Biochemist: The target is a BlaI/MecI/CopY family transcriptional regulator from Reichenbachiella sp.: MNAQELNKRERQILDIIYQLHEASVQEVVDRIADAPSYNAIRVTMYLLENKGFLIHRREGAKYIFKAKKAKTEAGNSALDHILVTFFEGSIPKLVNSLMGSSSKNLSKQELKELEALIEKKKKQENNQS

The starting antibody Fv, with heavy (H:) and light (L:) chains each numbered sequentially, is: VH: QVQLQQSGAELVKPGASVKLSCKASGYTFTNYFIYWVKQRPGQGLEWIGEIFPASGSTNFNEKFKSKATLTVDKSSSTAYMQLSSLTSEDSAVYYCTRGDDSRYWGQGTLVTVSA VL: DIQMTQSPASLSVSVGETVTITCRASENIEKNLAWYQQKQGKSPQLLVYAASKLADGVPSRFSGSGSGTQYSLKINSLQSEDFGSYYCQHYVNDGHTFGGGTKLEIK

The predicted pose of the binder on its target:
Amino acid sequence: MNAQELNKRERQILDIIYQLHEASVQEVVDRIADAPSYNAIRVTMYLLENKGFLIHRREGAKYIFKAKKAKTEAGNSALDHILVTFFEGSIPKLVNSLMGSSSKNLSKQELKELEALIEKKKKQENNQS
Amino acid sequence: QVQLQQSGAELVKPGASVKLSCKASGYTFTNYFIYWVKQRPGQGLEWIGEIFPASGSTNFNEKFKSKATLTVDKSSSTAYMQLSSLTSEDSAVYYCTRGDDSRYWGQGTLVTVSA
Amino acid sequence: DIQMTQSPASLSVSVGETVTITCRASENIEKNLAWYQQKQGKSPQLLVYAASKLADGVPSRFSGSGSGTQYSLKINSLQSEDFGSYYCQHYVNDGHTFGGGTKLEIK
């Protein structure tokens, strides 16, 4: 992770690219309500690349940008930060908070999938002996 | 005030190379593209290409990709364009402009290629 | 590459008349289009960007419009200082193409 902080617009653009997986400049512009000019967004995307947050490939005359770090890796880093900062590093506390949220209800299928993940983890622990 | 000051007129022989300069002032040089534009006498404007000074990244009109080389010197806030293997078709005024919708233009540099 | 077809190539009109110049792009440029004025012996000057936004200091008698592949510059109540050449330019896809230009002559 680059030590430099991202400003609000840079962070917004990076999040949009994570959501889209990859994007042209115009595709980013289209996702921003009340967007600044095309050229302002383009400059910001080139600055993000220079800071090491984006890479690109060329398709004809067009650049297609994607995040340099995989979405999963970035997501895991954000989860670790939340876990440490708000839940004292406790996975049970984080999970309890998610399960207790009034805005989020787990389906029967999701509960079965969570049980399977826990059982898989228990089997992995036994195999390491 | 944003200014783009270009180097003086050039008289060169066919087959030679020339290096034109564009010195920027009044803004953060690394935060904007520099575009280069060609205009032959009595003709319209042609976009040559661009450079992003922060990274040195370039894009070119395919017509000019083998003709022009774009560089920058960040410490002097100066963009350069080298034109190689000159012919009479390269005789033109060359402009630099800042790429935020080309609001600011240099004064142009006349290049004359004469045997 | 996106091609720009600008028309007319030249136009002779009187002061006070209204002028419309058009540009057609070979594919959708999504309003990423600028208009420039160039007076004899001078650098080009930005008039309009984003198809319809006036640059600072440009008189309100100038207006831009259009979407998709069709764009126009309109000059109402033409003034003597408006003669010169006009160019459109797209700026999508990290390539940029000018239209062929329109020479505006005052009768």
């Amino acid at each position: 992770m680059n030590a430099q902080e991202l400003n609000k617009r840079e962070r917004q653009i990076l999040d949009i690219i994570y959501q889209l997986h990859e994007a042209s400049v115009q595709e980013v512009v289209d996702r921003i309500a009340d967007a600044p000019s095309y050229n302002a967004i383009r400059v910001t995307m080139y600055l993000l690349e220079n800071k090491g947050f984006l890479i690109h490939r060329r398709e004809g005359a067009k650049y297609i940008f994607k995040a340099k770090k995989a979405k999963t890796e970035a997501g895991n880093s954000a989860l670790d930060h939340i876990l440490v900062t708000f839940f004292e590093g406790s996975i049970p506390k984080l999970v309890n908070s998610l399960m207790g949220s009034s805005s989020k209800n787990l389906s029967k299928q999701e509960l079965k999938e969570l049980e399977a993940l826990i059982e898989k983890k228990k089997k992995q622990e036994n195999n390491q002996s | 005030q944003v200014q783009l000051q270009q180097s003086g007129a050039e008289l060169v022989k066919p087959g030679a190379s020339v290096k034109l300069s564009c010195k920027a002032s009044g803004y953060t040089f690394t935060n904007y593209f520099i575009y280069w534009v060609k205009q032959r006498p009595g003709q319209g404007l042609e976009w040559i290409g661009e450079i992003f000074p922060a990274s040195g990244s370039t894009n070119f009109n395919e017509k000019f990709k083998s003709k022009a080389t774009l560089t920058v010197d960040k410490s002097s806030s100066t963009a350069y364009m080298q034109l190689s293997s000159l012919t009479s078709e390269d005789s033109a005024v060359y402009y630099c402009t800042r790429g935020d919708d080309s609001r600011y233009w240099g004064q142009g540099t006349l290049v004359t290629v004469s045997a | 590459d996106i091609q720009m077809t600008q028309s007319p190539a030249s136009l002779s009109v009187s002061v006070g008349e209204t002028v419309t110049i058009t540009c057609r792009a070979s594919e959708n440029i999504e309003k990423n289009l600028a208009w420039y004025q160039q007076k004899q012996g001078k650098s080009p000057q930005l008039l309009v960007y984003a198809a319809s936004k006036l640059a600072d200091g440009v008189p309100s008698r100038f207006s831009g419009s259009g979407s998709g592949t069709q764009y126009s510059l309109k000059i109402n109540s033409l003034q003597s200082e408006d003669f010169g050449s006009y160019y459109c330019q797209h700026y999508v896809n990290d390539g940029h193409t000018f239209g062929g230009g329109t020479k505006l002559e005052i009768k």

Structural biologist: Every structure and outcome here is a computed prediction, unconfirmed by experiment.

Biochemist: Does L:D94A bind the target more tightly or more loosely than the starting design?

Structural biologist: More tightly, by prediction, so it becomes the incumbent. This CDR-L3 aspartate gives up a salt bridge with target R42, but alanine nestles against target R58, A61 and Y63 and forms a backbone hydrogen bond with A61. The closer fit may outweigh the lost charge pair.

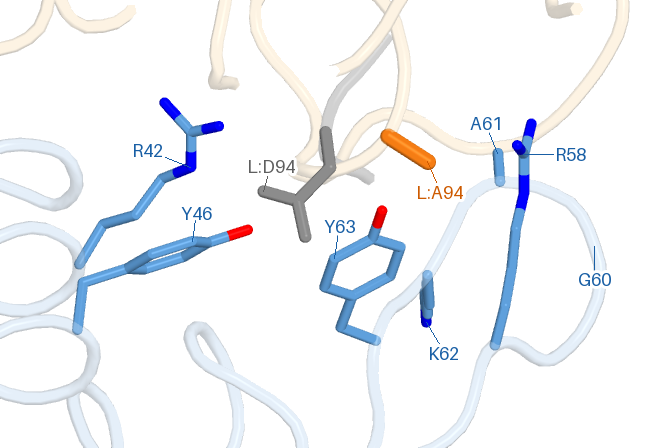
L:D94A near target R42, A61 and Y63, with the old side chain gray, the new one orange and target residues blue. Only one of the repeated predictions is pictured each time, with dashes for its possible hydrogen bonds; a bond that most other predictions lack is treated as absent in the text.

Biochemist: Is it true that H:F33I + H:F52S + H:D100N + H:D101L leaves binding unaffected?

Structural biologist: No, predicted binding drops sharply. In the incumbent, the phenylalanines cover target helix residues R42, V43, Y46 and L47, while H:D101 hydrogen-bonds to target N39 and H:D100 grazes it. The variant cannot be placed reliably, so lost aromatic packing is only a plausible cause.

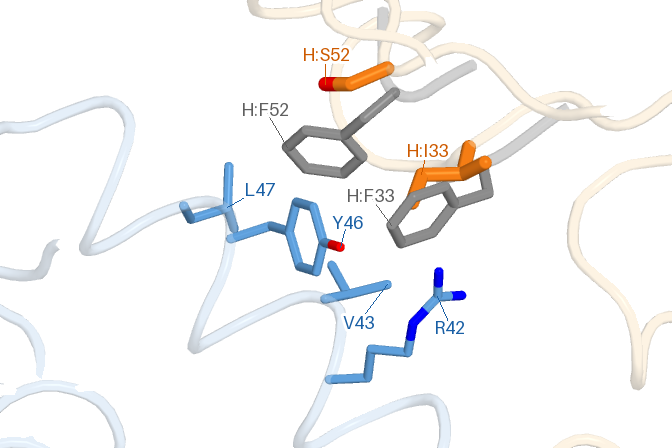
H:F33I + H:F52S laid onto the earlier pose, beside target R42, V43, Y46 and L47.

Biochemist: Should H:S57L + L:G95V bind worse than the incumbent?

Structural biologist: Yes, it is predicted to be worse. Leucine reaches target Y46 and Y63, where serine only brushed Y46, and valine meets target A61. However, L:I2 and L:V92 leave A61, and L:E30 loses its salt bridge to target K62, which may cancel the gains.

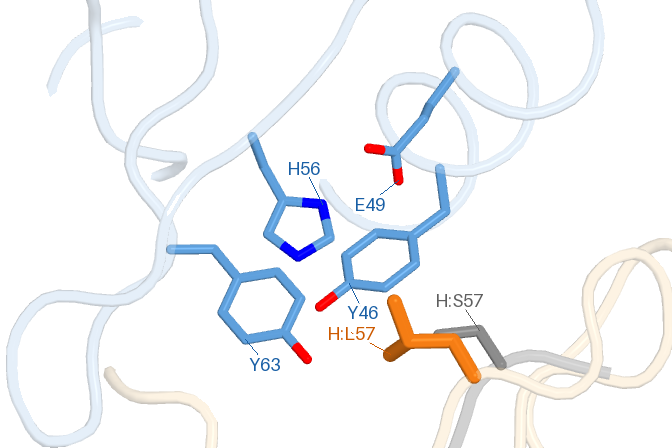
H:S57L beside target Y46, H56 and Y63.

Biochemist: Is H:R103G + L:E30Y + L:A94D + L:G95V predicted to be an improvement?

Structural biologist: Yes, an improvement, and all four substitutions carry forward. The restored L:D94 regains the salt bridge to target R42, keeps the backbone bond to A61, and hydrogen-bonds to Y46 and the Y63 backbone. L:V95 rests against target A61, perhaps seating the aspartate better than at the start. L:Y30 keeps contact with target Q26 but gives up the K62 salt bridge, and H:103 makes no lasting contact either way. No single substitution can take the credit.

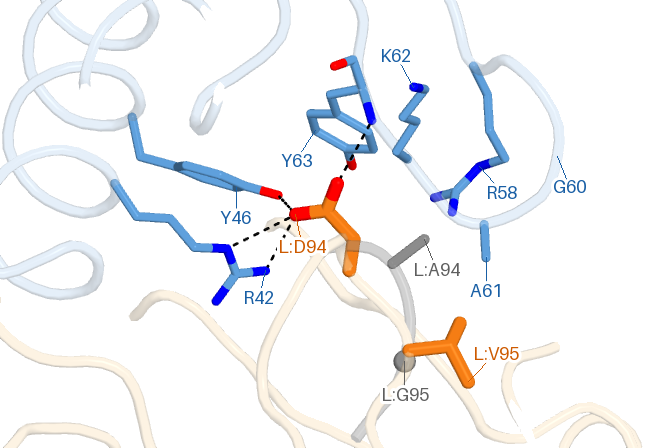
L:A94D + L:G95V among target R42, Y46, A61 and Y63.

Biochemist: Tighter or looser after H:F33K + H:D101Q?

Structural biologist: Far looser in the prediction, with no dependable pose. Lysine would replace a ring lying on target R42, V43 and Y46 with a positive charge near that arginine. Glutamine may also disturb the aspartate's hydrogen bonds to target S37 and N39.

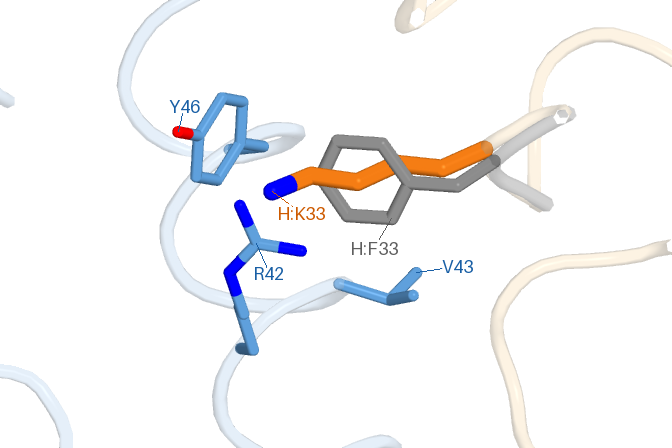
H:F33K laid onto the earlier pose, beside target R42, V43 and Y46.

Biochemist: With H:G56D + H:G103K + L:V92T + L:D94G, is the complex more or less stable?

Structural biologist: Less stable, as modelled. Glycine strips out the L:D94 network with target R42, Y46, A61 and Y63, and threonine only skims target Y38, which valine leaned against. Neither heavy-chain position holds a steady contact, so the light-chain losses seem likelier causes.

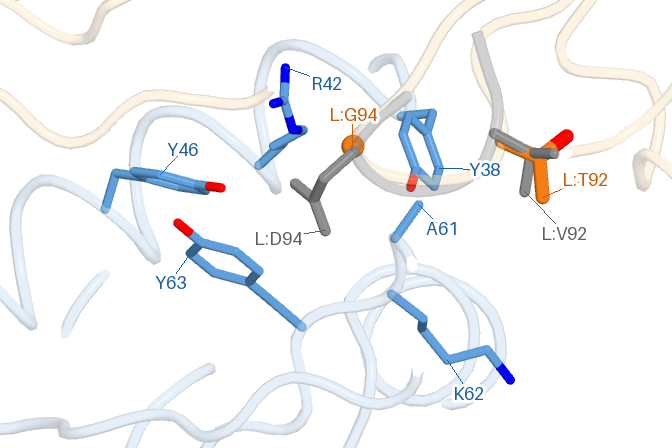
L:D94G + L:V92T near target Y38, R42, Y46 and Y63.

Biochemist: Does H:F33L + H:S57D bind more tightly or more loosely?

Structural biologist: Much more loosely, the prediction says. Leucine in CDR-H1 still touches target V43 and Y46 but misses R42, and H:F52 slips off V43. H:D57 stays marginal, as serine was. Hydrophobicity alone may not replace the ring at H:33, though this step doesn't isolate it.

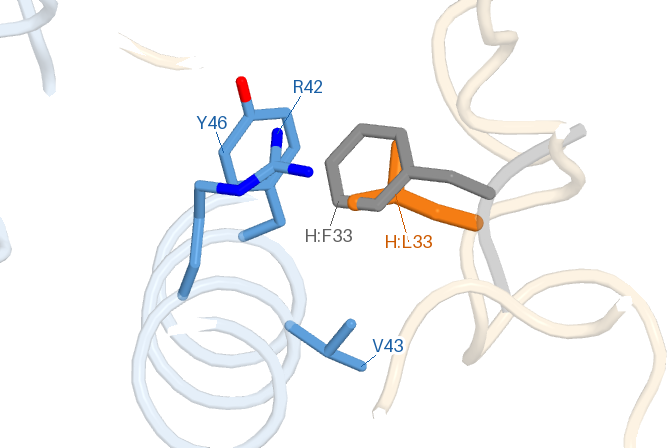
H:F33L beside target R42, V43 and Y46.

Biochemist: Would H:T58D leave binding unaffected?

Structural biologist: Yes, predicted binding is essentially unaffected, and the incumbent stays. Threonine lightly touches target R58 and Y63, while aspartate makes a backbone hydrogen bond to R58. Such a bond needs no particular side chain, which may explain the indifference.

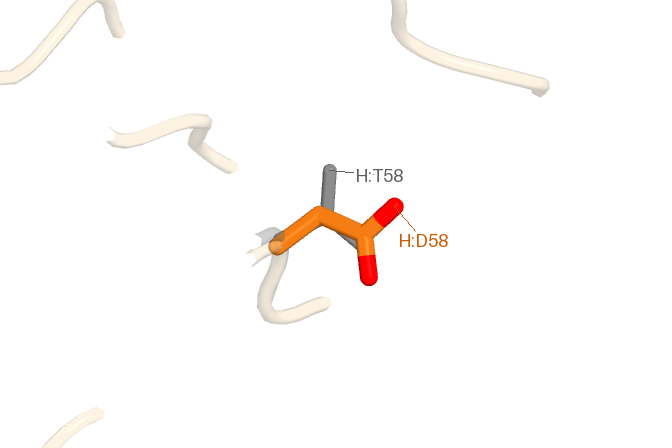
H:T58D, with no target residue close enough to draw.

Biochemist: Should H:S57L + L:V92L bind worse?

Structural biologist: No, it is expected to bind better, and both are kept. H:L57 lies against target Y46 and H56, where serine offered little, and L:L92 extends valine's contact with target Y38 to Q26. Longer nonpolar side chains plausibly fill spare room. Yet H:S57L also appeared in an earlier losing step, so it can't be credited alone.

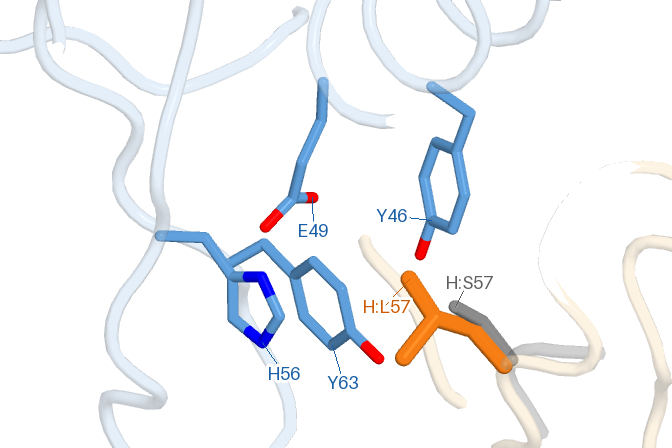
H:S57L beside target Y46, E49, H56 and Y63.

Biochemist: Is H:L57E + H:G103K + L:N93D + L:D94G a predicted improvement?

Structural biologist: No, a large step backward. Glutamate keeps leucine's contact with target Y46 and hydrogen-bonds to H56, but sits near the negative E49. Glycine again dismantles the L:D94 network. Those changes probably outweigh the extra hydrogen bond from L:D93 to target Y38, while H:K103 stays out of steady contact.

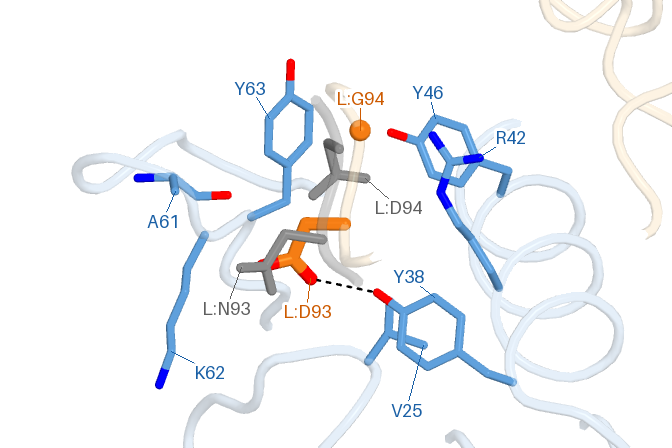
L:N93D + L:D94G near target Y38, R42, K62 and Y63.

Biochemist: Tighter or looser after H:F33Y + H:S55N + L:L92V + L:N93G?

Structural biologist: Computed binding is far looser. The substitutions alter the ring on the target helix, the serine against target N50, the leucine on Q26 and Y38, and the asparagine on K62, whose backbone bonds to Y38 and R42. Without a trustworthy pose, the contacts can't assign blame.

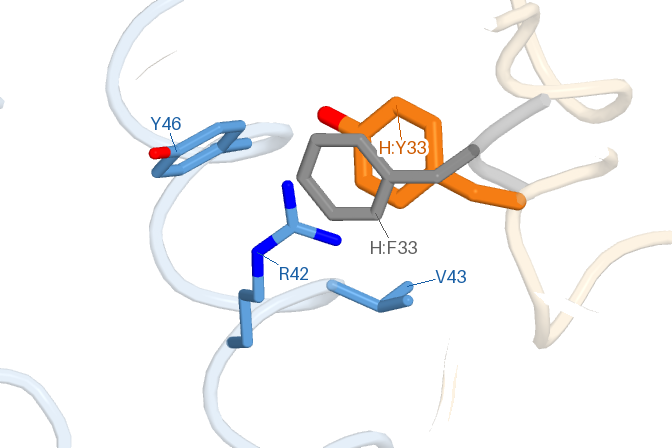
H:F33Y laid onto the earlier pose, beside target R42, V43 and Y46.

Biochemist: If H:F52I goes in, is the complex more or less stable?

Structural biologist: Much less stable, by prediction. This CDR-H2 phenylalanine covers target V43, Y46 and L47, whereas isoleucine scarcely reaches the first two. As a lone substitution, it suggests that this patch needs a broad hydrophobic face.

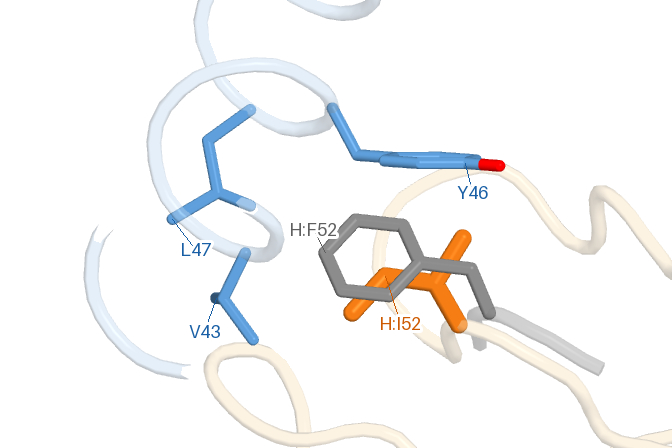
H:F52I beside target V43, Y46 and L47.

Biochemist: Does H:F52N bind more tightly or more loosely than the incumbent?

Structural biologist: Far more loosely, as modelled. Small, polar asparagine gives up most of the ring's contact with that patch. The pose shifts, taking H:S55 off target N50 and H:L57 off Y46 and H56, so phenylalanine probably anchors the loop.

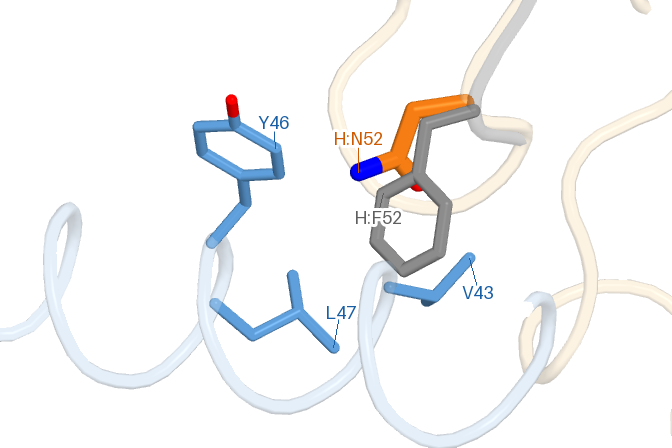
H:F52N near target V43, Y46 and L47, with the old binder laid onto the new pose.

Biochemist: Is it true that H:L57F leaves binding unaffected?

Structural biologist: No, predicted binding drops. The ring keeps leucine's contacts with target Y46 and H56 and adds Y63, but hydrogen bonds from H:T58, H:N59 and L:N93 to target R58, Y46 and R42, respectively, disappear. Its bulk may displace those partners.

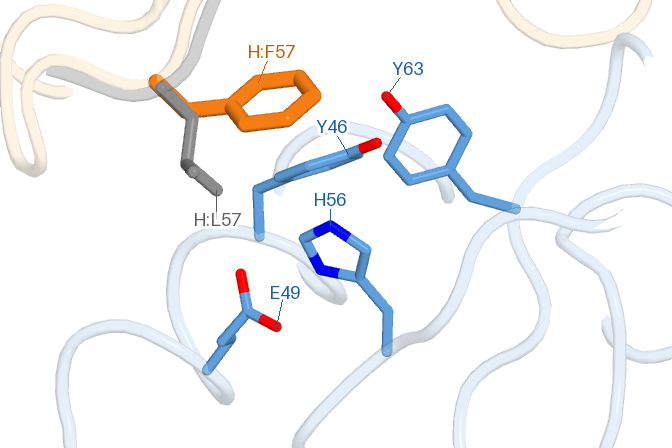
H:L57F beside target Y46, H56 and Y63.

Biochemist: Which design is best overall?

Structural biologist: The one carrying H:S57L + H:R103G + L:E30Y + L:V92L + L:G95V, with L:D94 restored. It has a confidently modelled interface and is predicted to bind far better than the start: VH: QVQLQQSGAELVKPGASVKLSCKASGYTFTNYFIYWVKQRPGQGLEWIGEIFPASGLTNFNEKFKSKATLTVDKSSSTAYMQLSSLTSEDSAVYYCTRGDDSGYWGQGTLVTVSA VL: DIQMTQSPASLSVSVGETVTITCRASENIYKNLAWYQQKQGKSPQLLVYAASKLADGVPSRFSGSGSGTQYSLKINSLQSEDFGSYYCQHYLNDVHTFGGGTKLEIK

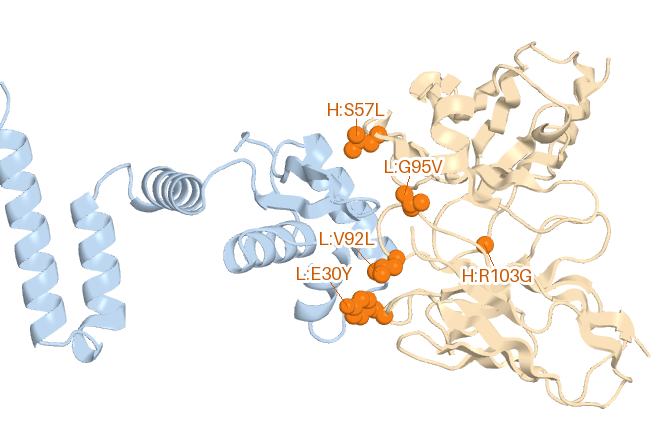
The final complex, target pale blue and binder pale orange, with side chains that differ from the start as orange spheres.

Biochemist: What does this target want from a binder?

Structural biologist: The predictions favor phenylalanines at H:33 and H:52 over target R42, V43, Y46 and L47, with the cleanest evidence for H:52. Around them, H:E50 and L:D94 pair with target R42, H:N59 hydrogen-bonds to Y46, R58 and Y63, and H:D101 to S37 and N39. Alanine beats aspartate at L:94 in the starting design, but the best design has aspartate beside L:V95. Leucines at H:57 and L:92 are favored together, with L:Y30, L:N32 and L:Y91 helping to cover target Q26, Y38 and N39.

The predictions argue against replacing either phenylalanine or enlarging H:57 to phenylalanine. From combined substitutions only, they also disfavor an acid at H:57 and glycine at L:94.